The target is acylphosphatase from Endopterygota.

Target sequence: MGTEDPNTLSSVEFEVYGQVQGCYFTKYCKELAEQLNIGGWVKNTKKGTIVGKIQGTKVSMDHMVDWLSTTGSPGCKIEKCDLTNWEYLVRPDYRDFSIRF

Starting minibinder sequence: SEENLSEEERHELAFRLLEALRKAGRKMLRRGMSRARVRSLSREVAFEIITLHKKGKLSRRAFKRALRRKARRSPRGRRFFEEVLREVEGQ

Structure prediction before any mutation:
């Protein structure tokens, strides 16, 4: 926390497993991303998981990753959250956060 | 009554409260609160809404009580929390 530039941008892809569809997961995800100034996207998959990509500053990403991994939307049961393709960014790839279908 | 809300009605309430939060945030920005402060306070309130809902305790009454408590404990955040309360009461 004290050793990194707080404005450093990072990017990660995620996949959330469990009883996570049918509980507004993507809508809560979008609301939180907007409040956290996180860009990217999220979608339901046909195999029953939630996938997406998030980009933002360290504090925002820490909050979002924690929510995706432990809390999730009300009524869901998260079994695990896989995070892949971590990278640092010079500039954001997304101007907003969207729900894909 | 909000005390007898179905699960679907609680989701609808959560999204209405998040909308009130967004409106309050935009108003506080227009009134000169810094972008960083609005983001920090907005994050705190958004997580409160979702936490109350996950615990099965979300109602307009419970949320307003939580915000009033936050306003009493944080003079620096008081104006923001009060603006959220005004938006909620205007729904």
């Amino acid at each position: 926390m004290g050793t990194e530039d707080p404005n450093t941008l990072s990017s990660v892809e995620f996949e959330v497993y469990g009883q996570v569809q049918g509980c507004y997961f993507t809508k809560y995800c979008k609301e939180l991303a907007e409040q956290l100034n996180i860009g990217g996207w999220v979608k339901n998959t046909k195999k029953g998981t939630i996938v997406g990509k998030i980009q933002g500053t360290k504090v925002s990403m820490d909050h979002m990753v924690d929510w995706l991994s432990t809390t999730g939307s009300p009524g869901c049961k998260i079994e695990k959250c896989d995070l892949t393709n971590w990278e640092y960014l010079v500039r954001p790839d997304y101007r907003d956060f969207s729900i894909r279908f | 009554s909000e005390e007898n809300l179905s699960e679907e009605e609680r989701h609808e309430l959560a999204f209405r409260l998040l909308e009130a939060l967004r409106k309050a945030g935009r108003k506080m920005l227009r009134r000169g609160m810094s972008r960083a402060r609005v983001r920090s306070l907005s994050r705190e309130v958004a997580f409160e809404i979702i936490t109350l809902h996950k615990k099965g305790k979300l109602s307009r009454r419970a949320f307003k009580r939580a915000l009033r408590r936050k306003a009493r404990r944080s003079p620096r955040g008081r104006r923001f929390f009060e603006e959220v309360l005004r938006e909620v009461e205007g729904q």

All structures and outcomes here are predictions from a structural model, and none has been measured.

The first candidate carries R39->E in the binder's second helix, where the arginine only grazes the target's Q35 and N37. For binding to the target, the replacement is predicted to be highly beneficial. E39 rests against the target's N37 and forms a hydrogen bond with it. Glutamate is shorter than arginine and can accept a hydrogen bond from an amide, so it probably suits this spot better. This candidate becomes the parent sequence, the one on which further replacements are made.

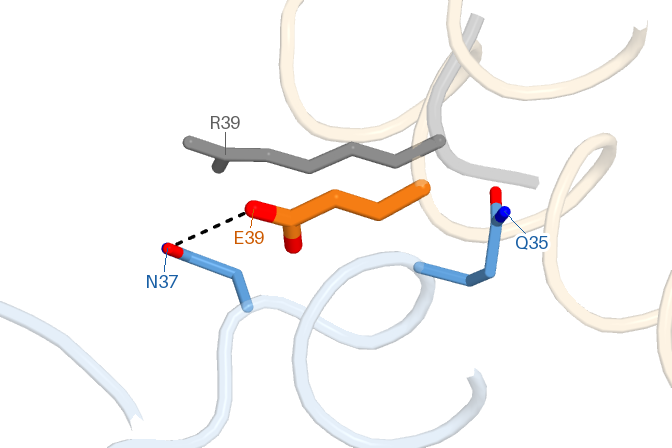
R39->E beside the target's Q35 and N37, with the old side chain in gray, the new one in orange and target residues in blue. Dashes in these pictures mark polar contacts in a single prediction; a bond that most other predictions lack is treated as absent in the text.

Farther along the second helix, K54->F replaces a lysine that lies against the target's T71 and P74 and hydrogen bonds to the backbone of T71 and S73. Binding-wise, the variant is predicted to be severely impaired. The model cannot place it on the target with confidence. Phenylalanine has no side-chain donor for backbone carbonyls, and its ring may also be too bulky here.

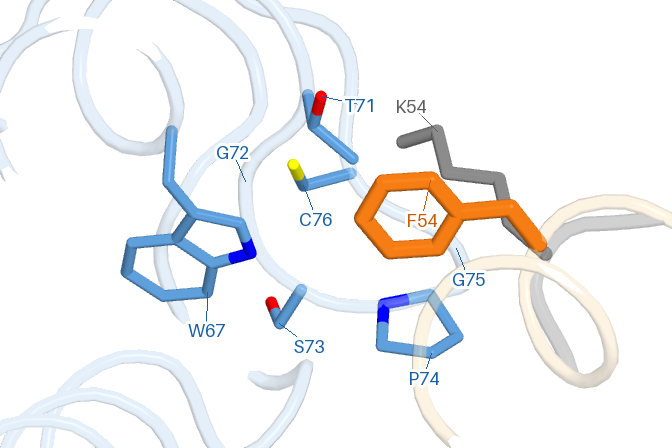
K54->F laid onto the parent's pose, near the target's W67 and T71 through C76.

The binder's F47, also in the second helix, nestles against the target's L32, H63 and W67, and the next candidate tries F47->T. According to the prediction, this makes the binder worse at holding the target. T47 only brushes H63, and a new contact between the binder's L18 and the target's Y28 does not make up for it. Threonine is probably too small to cover this largely hydrophobic patch.

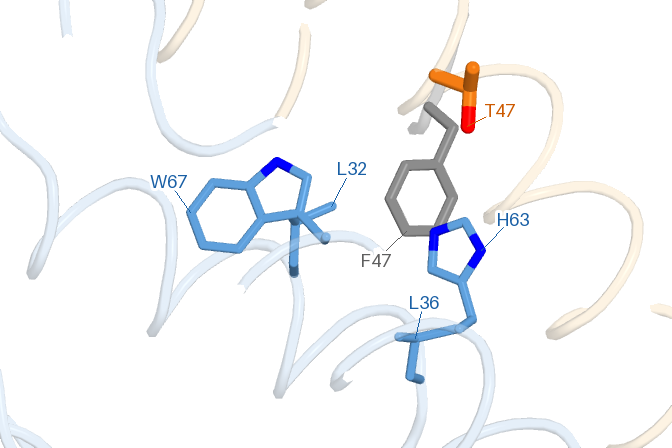
F47->T with the target's L32, L36, H63 and W67.

In the binder's first helix, L21->R replaces a leucine that leans on the target's Q35. The predicted binding verdict is strongly unfavorable. No reliable bound arrangement emerges, so there are no new contacts to inspect. A long, charged side chain may fit poorly where a compact, nonpolar one sits.

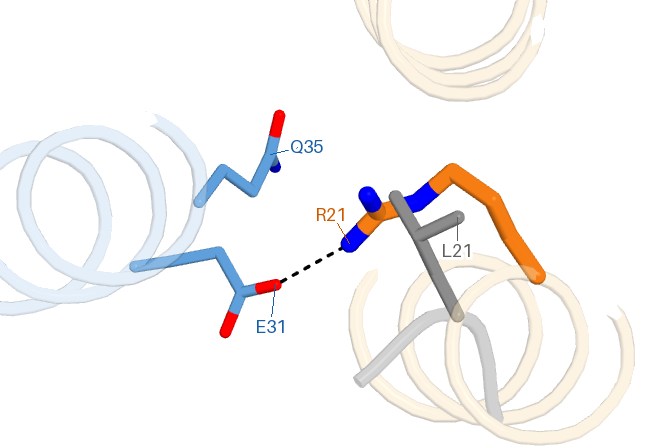
L21->R near the target's E31 and Q35.

F15->Y adds a hydroxyl to a ring on the binder's first helix that sits among the target's Y24, K27, Y28 and E31. For binding to the target, this is computed to be very harmful. The model no longer settles on a trustworthy complex. One plausible reason is that the site offers the hydroxyl neither room nor a hydrogen bond partner.

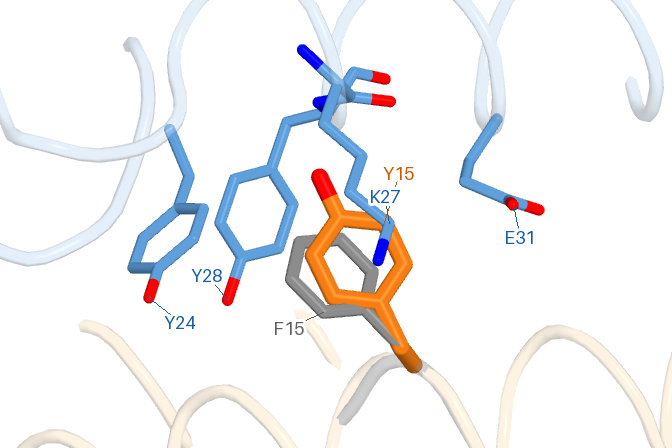
F15->Y laid onto the parent's pose, among the target's Y24, K27, Y28 and E31.

A helical turn away, the binder's H11 touches the target's Y24, Y28 and P74 and hydrogen bonds to Y28. Binding-wise, the H11->W variant is expected to be greatly impaired. Its position on the target becomes uncertain. Tryptophan is much larger than histidine, and it likely cannot fit between these rings while preserving the hydrogen bond.

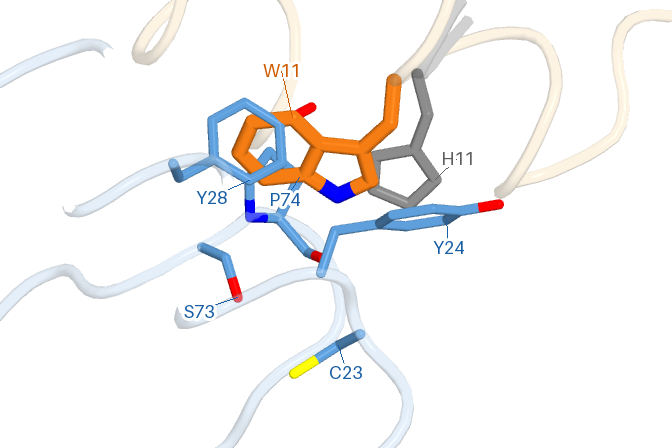
H11->W laid onto the parent's pose, with the target's Y24, Y28 and P74.

Back on the binder's second helix, F47->N puts a small amide in place of the ring that meets the target's L32, H63 and W67. According to the prediction, the binder becomes far worse at holding the target. N47 scarcely reaches H63, the binder's I50 loses the target's L32, and its K54 loses the hydrogen bond to the target's S73 backbone. A polar group facing this patch seems to loosen neighboring parts of the helix too.

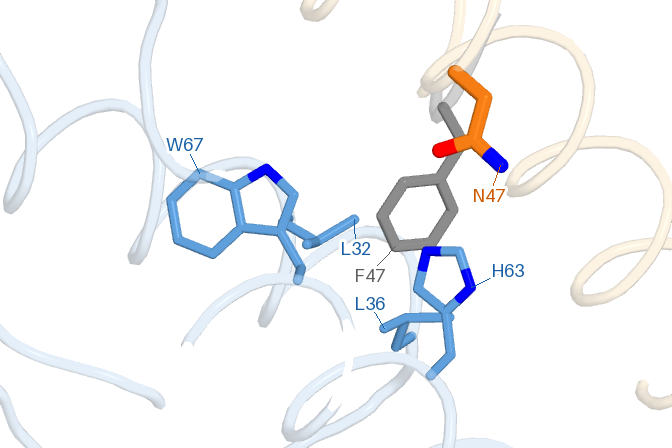
F47->N with the target's L32, L36, H63 and W67.

F47->L swaps the same ring, with its contacts to the target's L32, H63 and W67, for an aliphatic side chain. Here the computed binding verdict is strongly unfavorable. The model finds no convincing way to dock the candidate. Hydrophobicity alone is apparently not enough at this position, though the contacts do not explain why leucine fares worse than threonine.

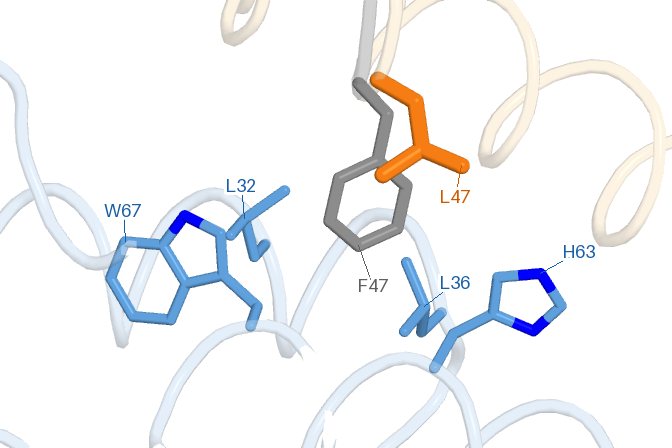
F47->L laid onto the parent's pose, by the target's L32, L36, H63 and W67.

R35->Y changes a residue in the binder's second helix that has no consistent contact with the target. For binding, the replacement is predicted to be harmful. Y35 nevertheless touches and hydrogen bonds to the target's N37, and the binder's E39 gains a hydrogen bond to the target's S60. These gains leave the decline unexplained, a reminder that added contacts need not mean a better design.

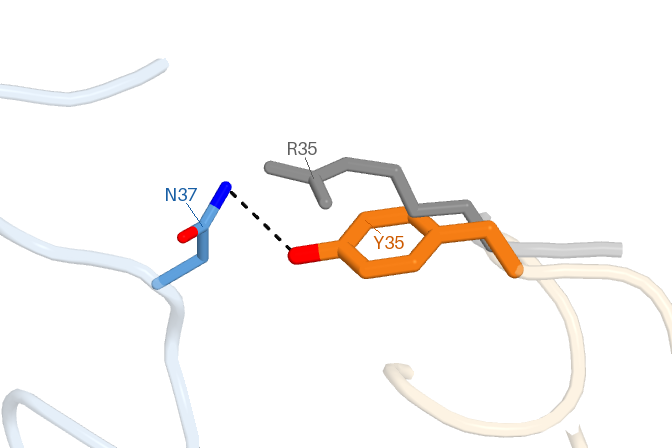
R35->Y beside the target's N37.

K54->S shortens the binder lysine that touches the target's T71 and P74 and bonds to the backbone of T71 and S73. Binding-wise, the modelled variant is impaired. S54 makes only glancing contact with T71 and P74. Serine can donate a hydrogen bond but is short, so together with the phenylalanine result, this suggests the position needs both reach and a donor.

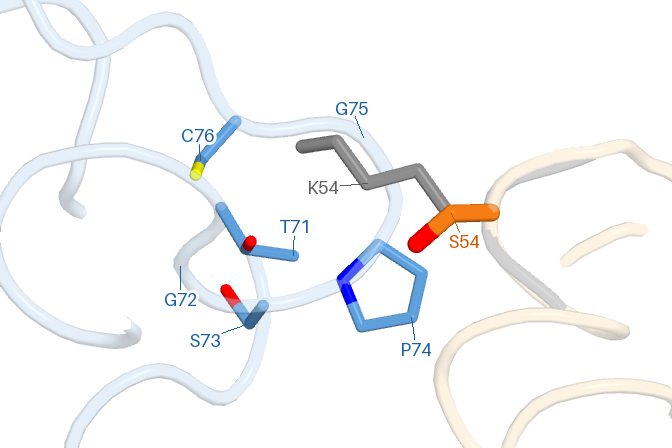
K54->S alongside the target's T71 through C76.

F47->I brings a beta-branched side chain to the binder position facing the target's L32, H63 and W67. According to the prediction, it leaves the binder about as good at holding the target. I47 touches H63, and the whole binder shifts. Its E8 and H11 let go of the target's Y24, while H11 picks up the target's T71 and S73 and a hydrogen bond to the G72 backbone. These contacts may offset the loss of the ring. The parent sequence keeps F47.

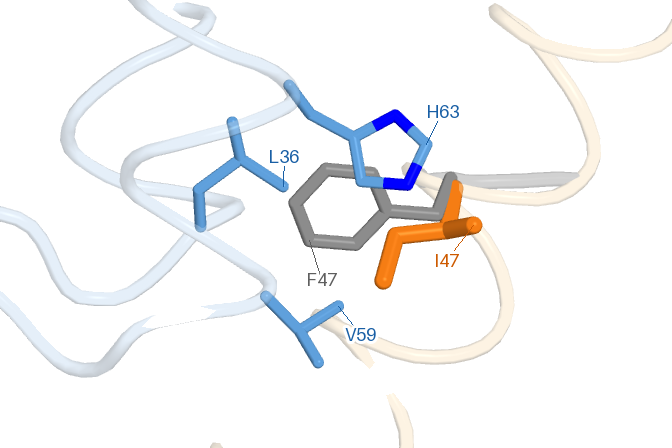
F47->I with the old binder laid onto the new pose, near the target's L36, V59 and H63.

R43->A trims an arginine in the binder's second helix that lies against the target's L36 and H63 and hydrogen bonds to H63. Looking at this replacement, the predicted binding verdict is favorable. A43 still touches H63, without the hydrogen bond, and the binder's L18 gains contact with the target's Y28. Alanine favors helices, and its small size may let the binder sit more comfortably. The parent sequence now carries E39 and A43.

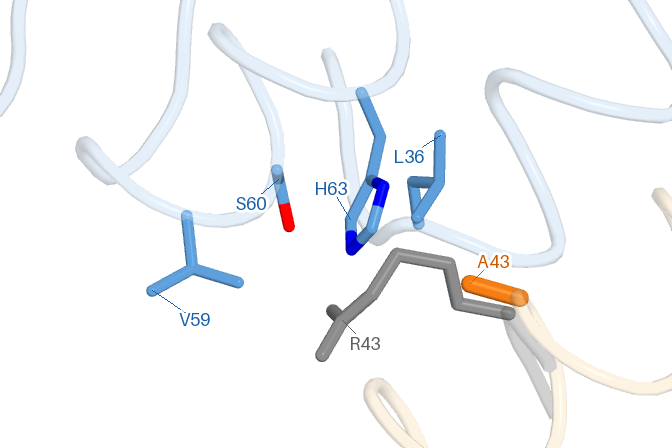
R43->A with the target's L36, V59, S60 and H63.

The next candidate makes F47->I in this updated parent, where the binder's F47 contacts the target's H63 and W67. For binding to the target, the replacement is computed to be harmful. I47 has no lasting contact with the target, and the binder's I50 loses the target's L32. The earlier tolerance of isoleucine may have depended on the shifted pose, and it does not carry over to this background.

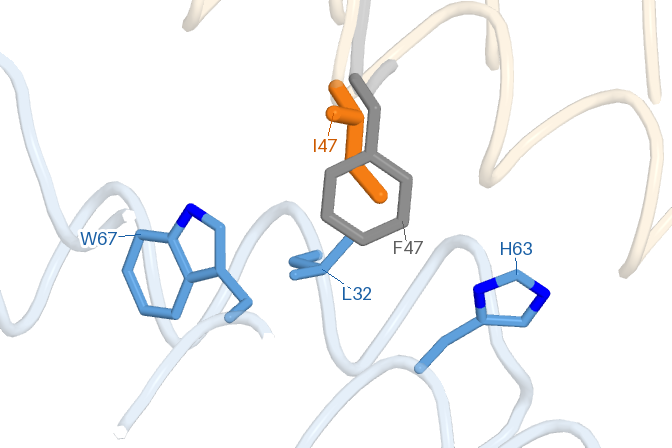
F47->I with the target's L32, H63 and W67.

Next door in the binder, A46->F replaces an alanine that only skims the target's L32. Binding-wise, the variant is predicted to be improved. F46 reaches the target's Y28, E31, L32 and W67, while the binder's F47 gives up the target's H63 and its I50 gives up L32. The new ring likely fills a mostly hydrophobic space between the target's helices, which would outweigh those losses. F46 joins E39 and A43 in the parent sequence.

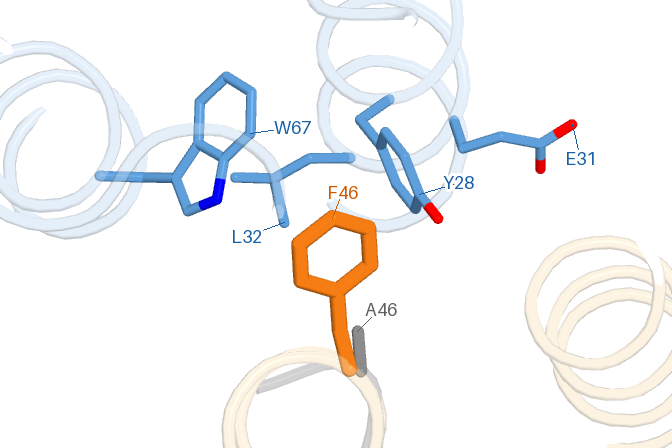
A46->F among the target's Y28, E31, L32 and W67.

On the binder's first helix, R22->H replaces an arginine that forms salt bridges with the target's E31 and E34. According to the prediction, the binder is not appreciably better or worse at holding the target. H22 loses the salt bridges and merely grazes the target's Q35. Those charge pairs may contribute little, as is common when water competes for them. The parent keeps R22.

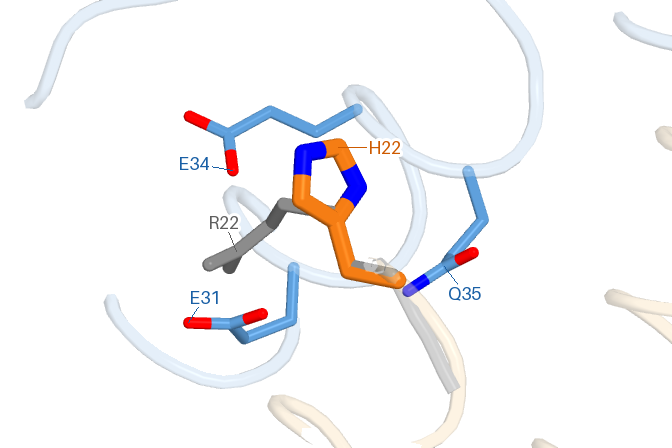
R22->H near the target's E31, E34 and Q35.

F46->E puts a carboxylate in place of the binder ring that contacts the target's Y28, E31, L32 and W67. The modelled binding verdict is strongly unfavorable. No dependable complex is found. A negative charge here would probably be shielded from water by hydrophobic neighbors and repelled by E31, costs that neither alanine nor phenylalanine pays.

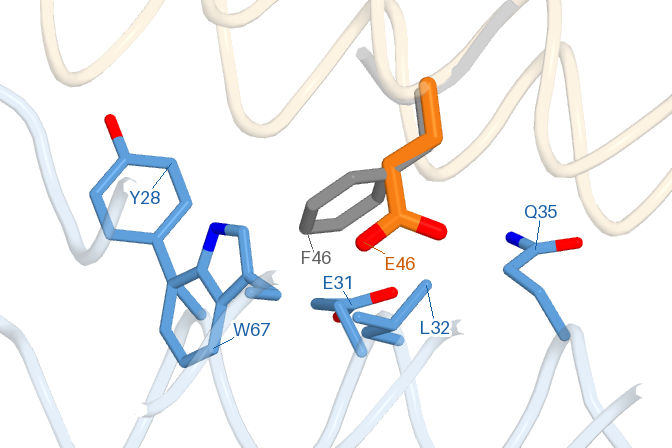
F46->E laid onto the parent's pose, with the target's Y28, E31, L32, Q35 and W67.

R35->N changes a binder arginine that, in the current parent, lightly brushes the target's N37. For binding to the target, it is predicted to be essentially inconsequential. N35 touches N37 just as faintly, and the binder's E39 gains a hydrogen bond to that target residue. Position 35 appears peripheral, although the tyrosine result shows that it does not accept everything. R35 stays.

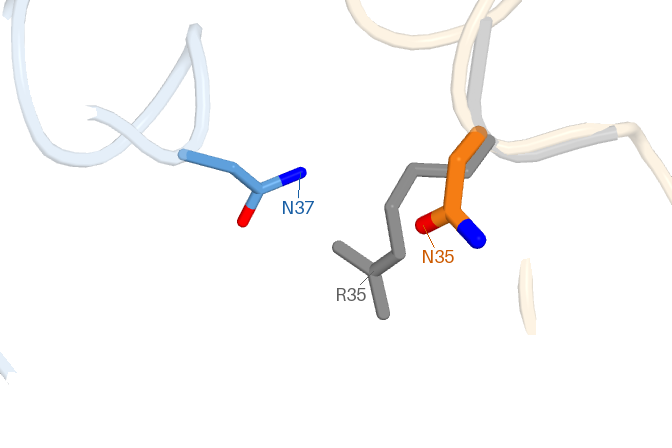
R35->N beside the target's N37.

L18->F enlarges a leucine on the binder's first helix that rests on the target's Y28 and E31. Binding-wise, the variant is expected to be roughly unchanged. F18 keeps those contacts and adds a backbone hydrogen bond with the target's Q35, while the binder's F15 loses touch with the target's Y24. Gain and loss may cancel, and the parent retains L18.

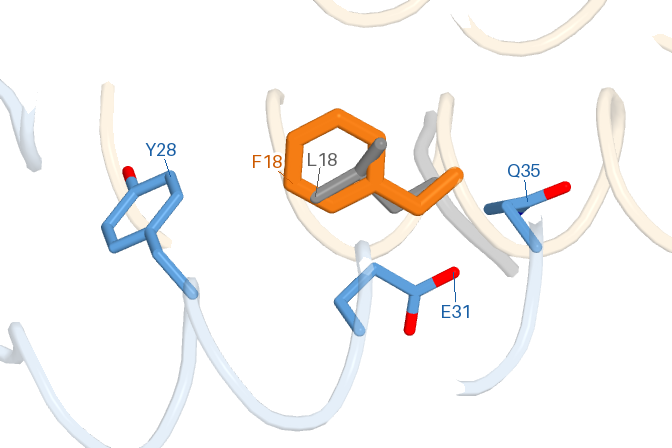
L18->F with the target's Y28, E31 and Q35.

The best design of the series combines R39->E, R43->A and A46->F. It is predicted to bind far better than the starting sequence, with a confidently modelled interface.

Final sequence: SEENLSEEERHELAFRLLEALRKAGRKMLRRGMSRARVESLSAEVFFEIITLHKKGKLSRRAFKRALRRKARRSPRGRRFFEEVLREVEGQ

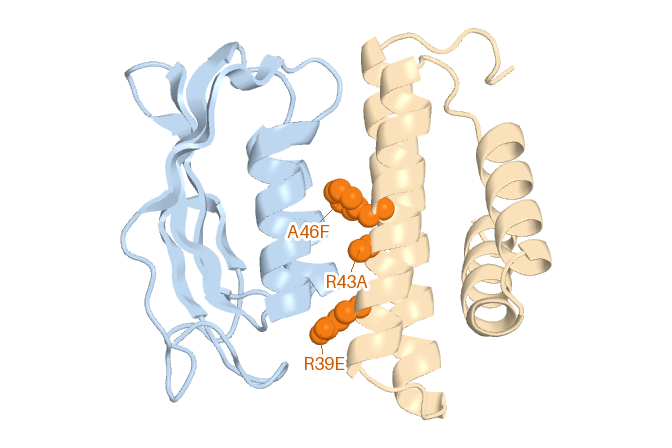
The whole final complex, with the target in pale blue, the binder in pale orange and the replaced side chains E39, A43 and F46 as orange spheres.

Against this target, the predictions favor a binder that covers the hydrophobic surface around the target's Y28, L32 and W67 with well-fitted rings. On the binder's second helix, that means phenylalanine at both 46 and 47, with I50 resting on the target's Y28 and P74. Around this core, they favor a small residue at 43 against the target's H63, glutamate at 39 near the target's L36, N37 and S60, and a long hydrogen bond donor such as lysine at 54 to reach the target's T71 backbone.

On the binder's first helix, the predictions favor H11 and F15 against the target's Y24 and Y28, and L21 against the target's Q35. There is more freedom at binder positions 18, which accepts leucine or phenylalanine, and 22, where the salt bridges appear dispensable.

The binder replacements that the predictions disfavor are larger rings at 11 or 15, arginine at 21, tyrosine at 35, a negative charge at 46, and a short or aromatic side chain at 54. They also argue against giving up the ring at 47, where even hydrophobic substitutes at best break even.